Side-chain swaps in an antibody Fv modelled against a bacterial dehydratase

The starting design is an antibody Fv that sits across the loops, helix and strands of its target, a Bacteroidota 3-hydroxymyristoyl/3-hydroxydecanoyl-(acyl carrier protein) dehydratase, or possibly one domain of it. All structures and outcomes here are computed predictions, and none comes from an assay.

Target: MKYIPQGPPFVMIDELLRTGDTETLTAFTVREGHLFVDNGHFTEPGLMENMAQTAAAGMGKKAEDNQEPVRVGFIGAIKNWQLHRLPVIGDTLNTRISVLHQVMNAHIVQAVITCGGAPVAEAEFKIFLQEA

Starting design: VH: DVQLQESGPSLVKPSQTLSLTCSVTGDSISRDSWSWIRKFPGNRLEYMGYVITPYWGYYNPSLKSRISITRDTSKNQYYLDLNSVTTEDTATYYCANRLFKYWGQGTLVTVSA VL: DIVLTQSPATLSVTPGNSVSLSCRASQSVSKSLHWYQQKSHESPRLLIKYASRRASGIPSRFRGRGRGTRFRLSINSVETEDFGMYFCQQLFLALWTFGGGTKLEIK

The prefixes H: and L: mark the binder's heavy and light chains, each numbered sequentially; unprefixed residues belong to the target. CDR-H1 hydrogen-bonds to the backbone of Gly7 and Pro8, while H:Trp56 in CDR-H2 lies against Ala56, Met59, Gly73 and Ile127. H:Tyr50 and H:Arg98 meet the helix at Glu49. The light chain reaches from Asp38 across Glu44 and Pro45 to Trp81. Each candidate is made from the running best, initially this design, and compared with it.

The likely effect of arginine in place of H:Tyr55 is that predicted binding gets neither stronger nor weaker. Both side chains rest on Val70, suggesting that this contact needs no aromatic ring. The swap is not kept.

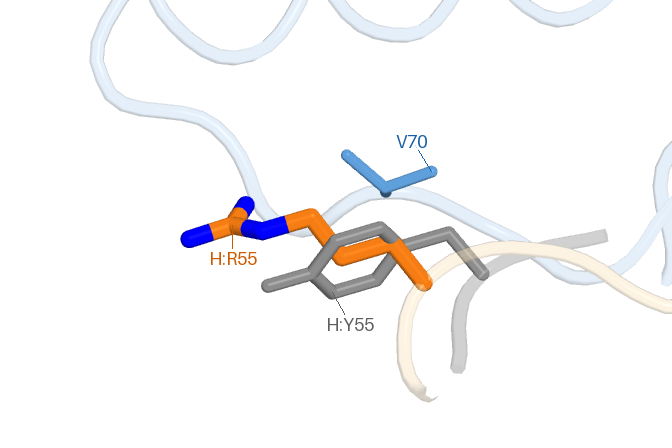
Arginine in place of H:Tyr55 near Val70, with the old side chain gray, the new one orange and target residues blue. These views use one predicted model apiece and draw its polar contacts as dashes; only those that persist from model to model count as bonds in the text.

With phenylalanine in place of H:Asp32 and lysine in place of L:Arg53, the candidate is expected to bind more weakly, though with some doubt. The ring gains contact with Pro9 and Phe10, but lysine loses arginine's salt bridge to Asp38 and its contact with Asn39. Either swap could be responsible, and neither is kept.

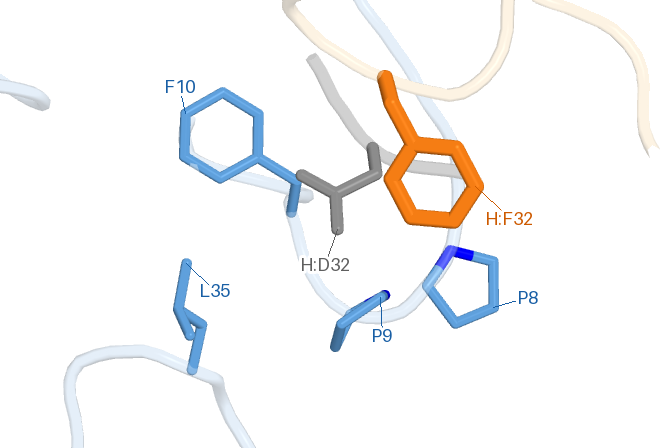
Phenylalanine in place of H:Asp32, with Pro8, Pro9, Phe10 and Leu35.

Isoleucine in place of L:Arg53, together with arginine in place of L:Leu93, greatly weakens predicted binding. The complex cannot be placed reliably, so the new contacts are unknown. Isoleucine cannot form a salt bridge with Asp38, and arginine may bring a charge near nonpolar Ile78. Both are dropped.

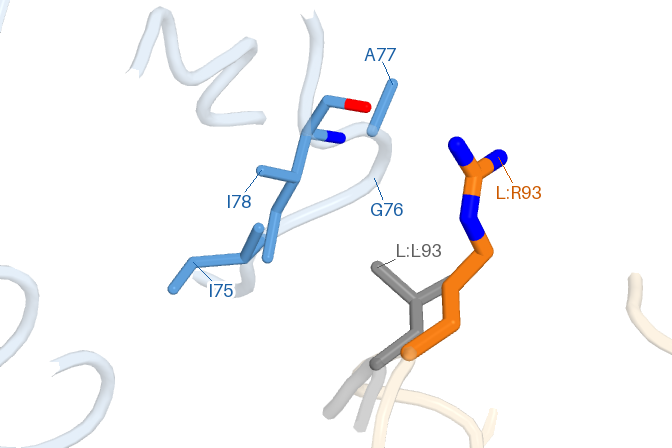
Arginine in place of L:Leu93, laid onto the earlier pose beside Ile75, Gly76, Ala77 and Ile78.

The likely effect of methionine in place of H:Leu99 and asparagine in place of L:Leu91 is little change in predicted binding. Methionine, also nonpolar, preserves the contacts with Leu35 and Phe36. Asparagine settles against Pro45, which leucine only grazed, and H:Trp56 reaches Ala52, but the running best stands.

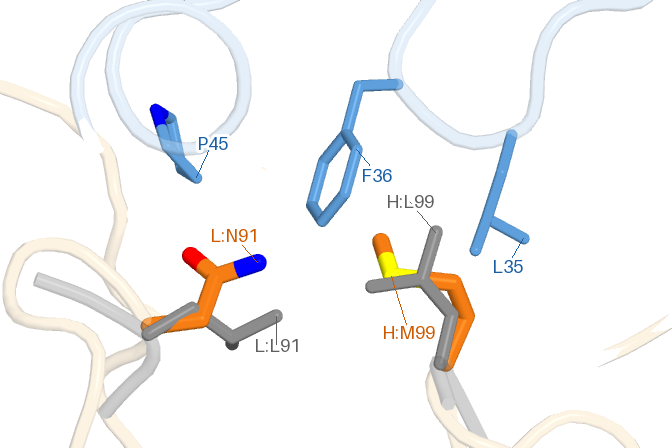
Methionine in place of H:Leu99 and asparagine in place of L:Leu91, with Leu35, Phe36 and Pro45.

One would expect the candidate with isoleucine in place of H:Ser33 to bind about as tightly as the running best. Serine has no consistent partner, and isoleucine only brushes Leu35 and Gln53, apparently too lightly to matter. Serine stays.

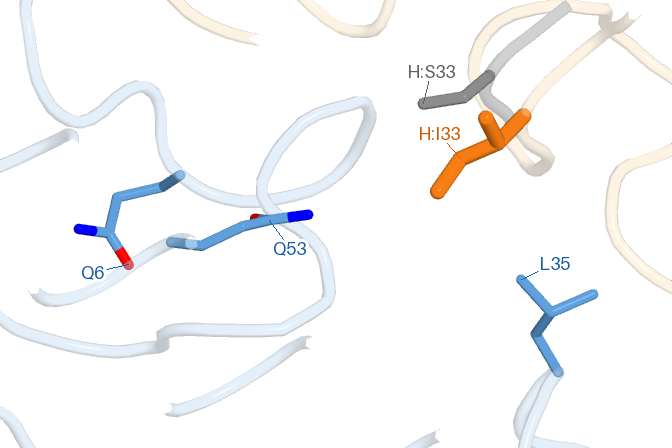
Isoleucine in place of H:Ser33, with Gln6, Leu35 and Gln53.

Aspartate in place of H:Ser30, combined with phenylalanine in place of L:Tyr50, leaves predicted binding about as it is. The backbone hydrogen bond to Gly7 fades, while H:Arg98 picks up Phe10. Phenylalanine covers Asp38, Thr43 and Pro45 as tyrosine did, so the hydroxyl seems dispensable here. Neither swap is kept.

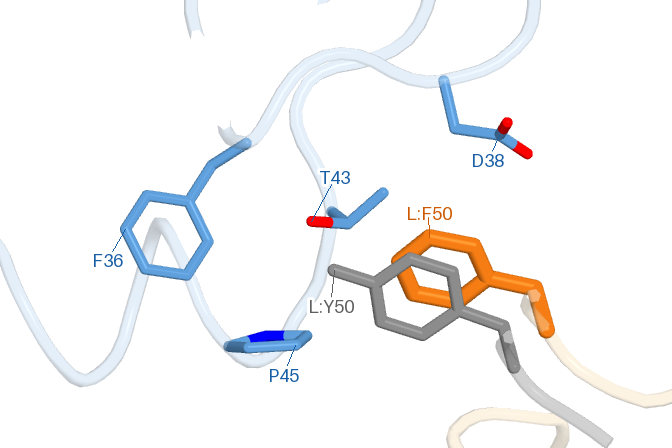
Phenylalanine in place of L:Tyr50, with Phe36, Asp38, Thr43 and Pro45.

The predicted effect of tryptophan in place of H:Arg31 and aspartate in place of L:Tyr50 is that binding gets much weaker. No dependable pose emerges. The pair removes the arginine that bonds to the Pro8 backbone and trades a ring for a negative charge that Asp38 may repel. Their effects cannot be separated, and both are discarded.

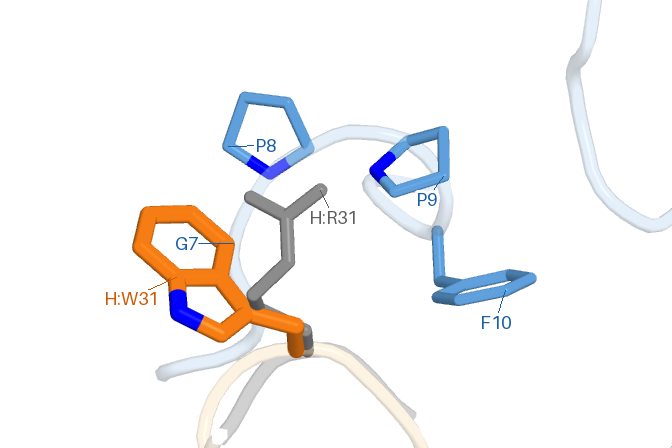
Tryptophan in place of H:Arg31, laid onto the earlier pose beside Gly7, Pro8, Pro9 and Phe10.

With aspartate in place of H:Ser30 on its own, one would expect binding about as tight as before. This time the Gly7 hydrogen bond survives, as a bond between backbones can when a side chain changes. H:Pro54 gains Pro5 and H:Arg98 gains Phe10, but the swap is not adopted.

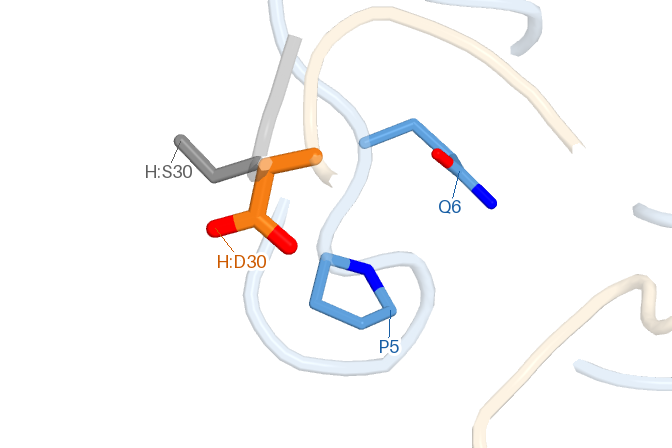
Aspartate in place of H:Ser30, with Pro5 and Gln6.

Leucine in place of H:Tyr55, together with valine in place of H:Tyr58, strengthens predicted binding. Leucine adds Val72 to the Val70 contact and forms a backbone hydrogen bond with Gly73, while valine keeps the contact with Ile75. Elsewhere, H:Pro54 meets Pro5, H:Arg98 meets Phe10 and L:Tyr50 bonds to Thr43. Shedding two bulky rings may let CDR-H2 lie closer to the target strand, though neither swap can be credited alone. This becomes the running best.

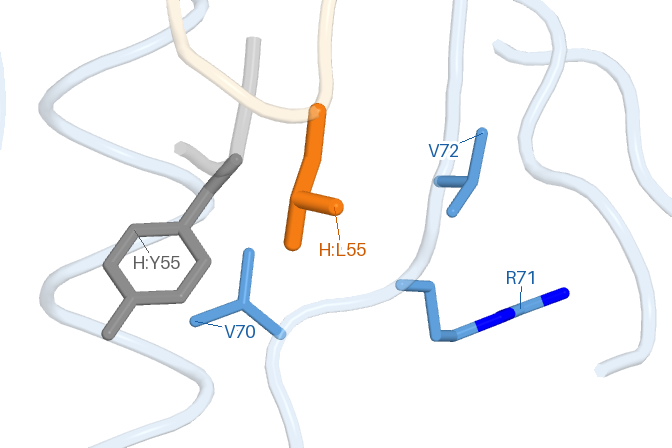
Leucine in place of H:Tyr55, with Val70, Arg71 and Val72.

The predicted effect of serine in place of L:Phe92 is that binding gets stronger. The ring lay against Glu44 and Trp81, whereas serine hydrogen-bonds to Glu44. L:Ser32 also gains Glu44, and L:Trp96 reaches Met48. A small hydroxyl-bearing side chain plausibly suits the carboxylate better than a nonpolar ring does. The swap is carried forward.

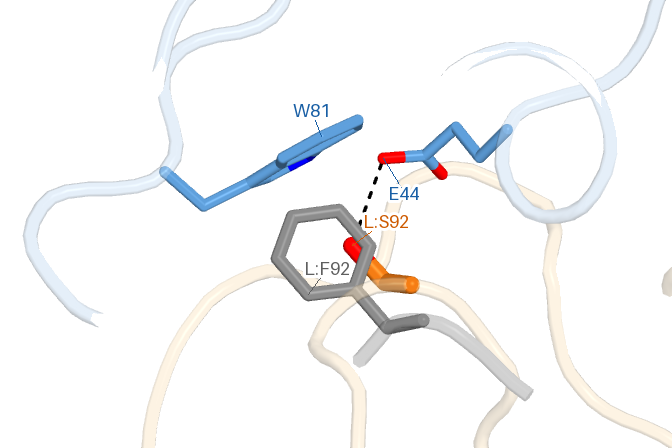
Serine in place of L:Phe92, with Glu44 and Trp81.

One would expect the candidate with glycine in place of H:Leu55 to bind about as tightly as the running best. Contacts with Val70 and Val72 disappear, as does that of L:Trp96 with Met48, but the Gly73 backbone bond persists. The main chain therefore seems to matter more here than the side chain. Leucine stays.

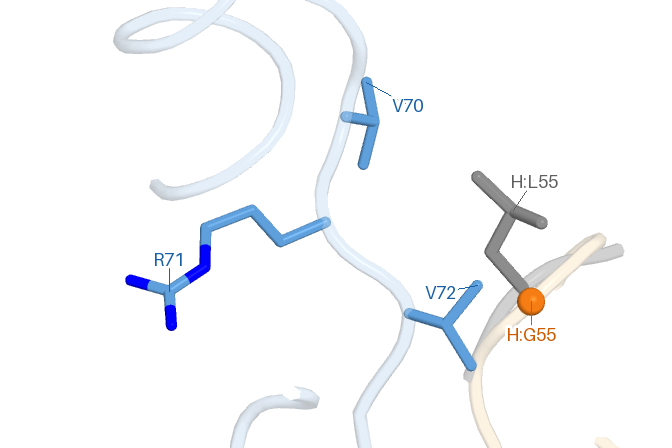
Glycine in place of H:Leu55, with Val70, Arg71 and Val72.

Tyrosine in place of H:Asp32 greatly weakens predicted binding. Aspartate lightly touched Phe10 and Leu35, and tyrosine only skims Leu35. Although L:Ser92 gains a hydrogen bond to Trp81, H:Arg98 loses Phe10 and Phe36, and L:Trp96 loses Met48. A ring here may disturb neighbouring CDR-H3, which would also fit the earlier phenylalanine candidate. Aspartate is retained.

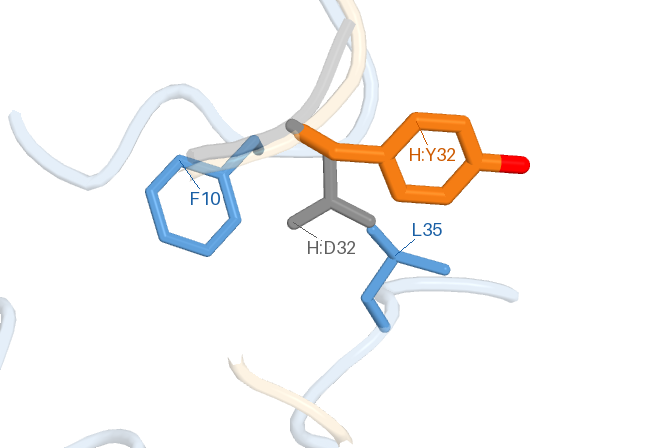
Tyrosine in place of H:Asp32, with Phe10 and Leu35.

The computed effect of asparagine in place of H:Arg98 is that binding gets far weaker. Shorter and neutral, asparagine still touches Phe36 but loses Phe10 and the salt bridge to Glu49, while H:Thr53 and H:Arg71 lose Pro5. This points to the charge pair as an anchor, and arginine stays.

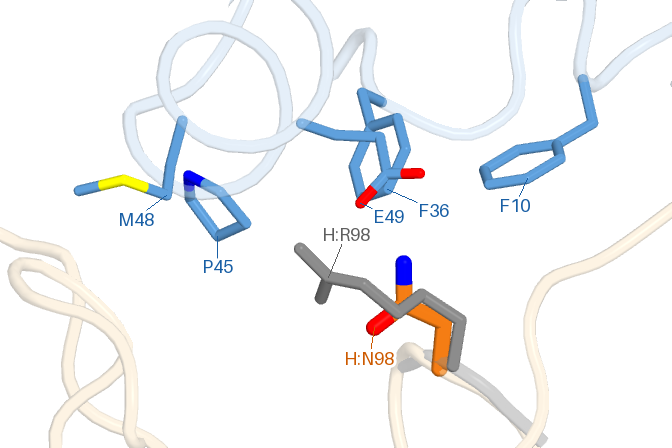
Asparagine in place of H:Arg98, with Phe10, Phe36, Pro45, Met48 and Glu49.

With threonine in place of H:Ser30 and leucine in place of L:Ala94, the candidate is expected to bind more tightly. Threonine keeps the Gly7 backbone bond, and leucine sits against Met48 and Ile78, which alanine scarcely reached. H:Ile52 gains Ile75, L:Leu93 gains Met48 and L:Ser30 bonds to Glu44. In exchange, H:Tyr59 loses a backbone bond to Ile75, H:Arg71 loses Pro5 and H:Arg98 loses Phe10. Filling the nonpolar patch is a plausible explanation, although leucine is not tried alone. Both swaps join the running best.

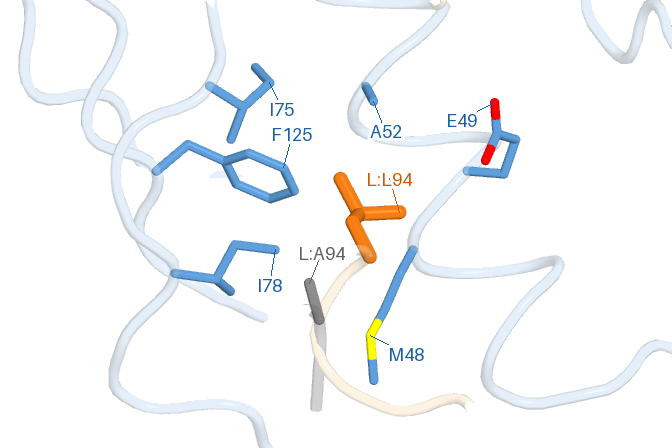
Leucine in place of L:Ala94, with Met48, Glu49, Ala52, Ile75, Ile78 and Phe125.

Serine in place of H:Gly57, combined with tyrosine in place of L:Leu91, greatly weakens predicted binding. The swapped positions keep their contacts, backbone bonds to Gly73 and Ile75 for the first and Pro45 for the second, so these do not explain the drop. Elsewhere H:Arg98 regains Phe10, but H:Arg31 loses Pro9, L:Tyr50 loses Pro45 and L:Lys49 loses a salt bridge to Asp38. Added bulk at either site may shift the fit. Neither swap is kept.

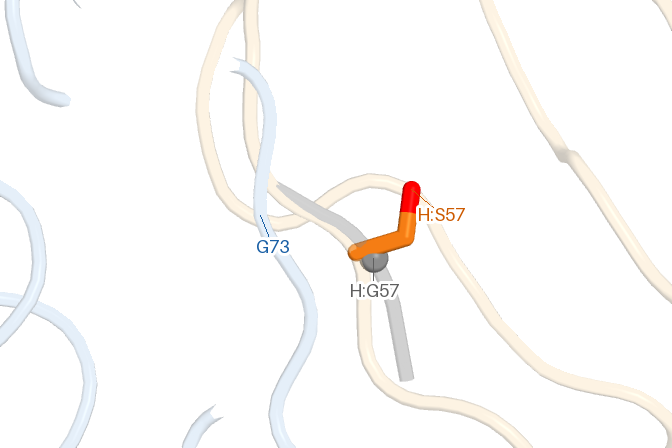
Serine in place of H:Gly57, with Gly73.

The likely effect of arginine in place of H:Leu55 is that predicted binding stays essentially unchanged. Arginine retains the contacts with Val70, Val72 and Gly73 and adds a hydrogen bond to the Val70 backbone, with no evident benefit. The position again appears tolerant, and leucine stays.

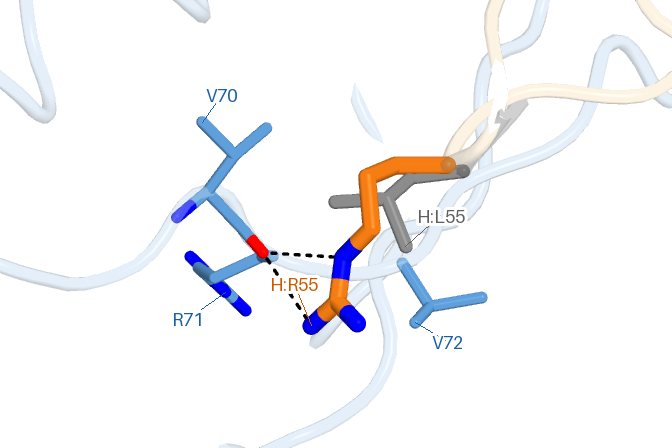
Arginine in place of H:Leu55, with Val70, Arg71 and Val72.

The best design overall carries H:Thr30, H:Leu55, H:Val58, L:Ser92 and L:Leu94. Its interface is modelled with confidence, and it is predicted to bind far more strongly than the starting design.

Final design: VH: DVQLQESGPSLVKPSQTLSLTCSVTGDSITRDSWSWIRKFPGNRLEYMGYVITPLWGVYNPSLKSRISITRDTSKNQYYLDLNSVTTEDTATYYCANRLFKYWGQGTLVTVSA VL: DIVLTQSPATLSVTPGNSVSLSCRASQSVSKSLHWYQQKSHESPRLLIKYASRRASGIPSRFRGRGRGTRFRLSINSVETEDFGMYFCQQLSLLLWTFGGGTKLEIK

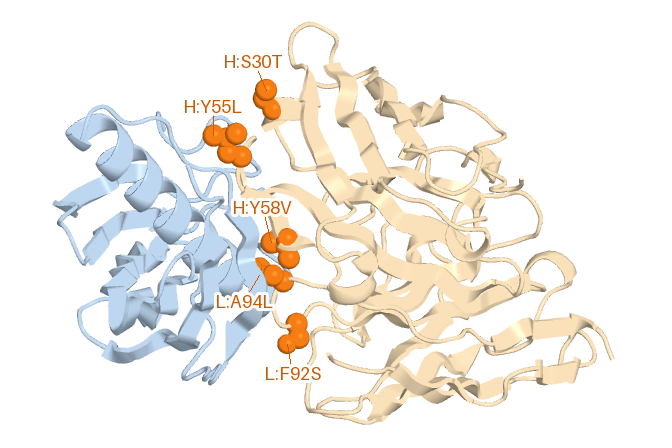
The whole final complex, with the target pale blue, the binder pale orange and side chains that differ from the start as orange spheres.

For this target, the predictions favor a long, positive side chain at H:98 to pair with Glu49, and a small hydrogen-bonding one at L:92 facing Glu44. They favor a CDR-H2 whose backbone pairs with Gly73 and Ile75 through H:55 and H:Gly57, with compact valine at H:58. H:Trp56, never varied, carries broad nonpolar contact beside them. Leucines at L:93 and L:94 cover Met48 and Ile78, and leucine or methionine at H:99 suits Leu35 and Phe36. Around Asp38, the favored designs keep L:Lys49, L:Arg53 and an aromatic ring at L:50. The side chains at H:30 and H:55 appear to allow considerable freedom.

The predictions argue most directly against asparagine at H:98 and tyrosine at H:32. On the less certain evidence of paired swaps, they also discourage phenylalanine at H:32, replacing H:Arg31 or L:Arg53, a negative charge at L:50, a positive one at L:93, and added bulk at H:57 or L:91.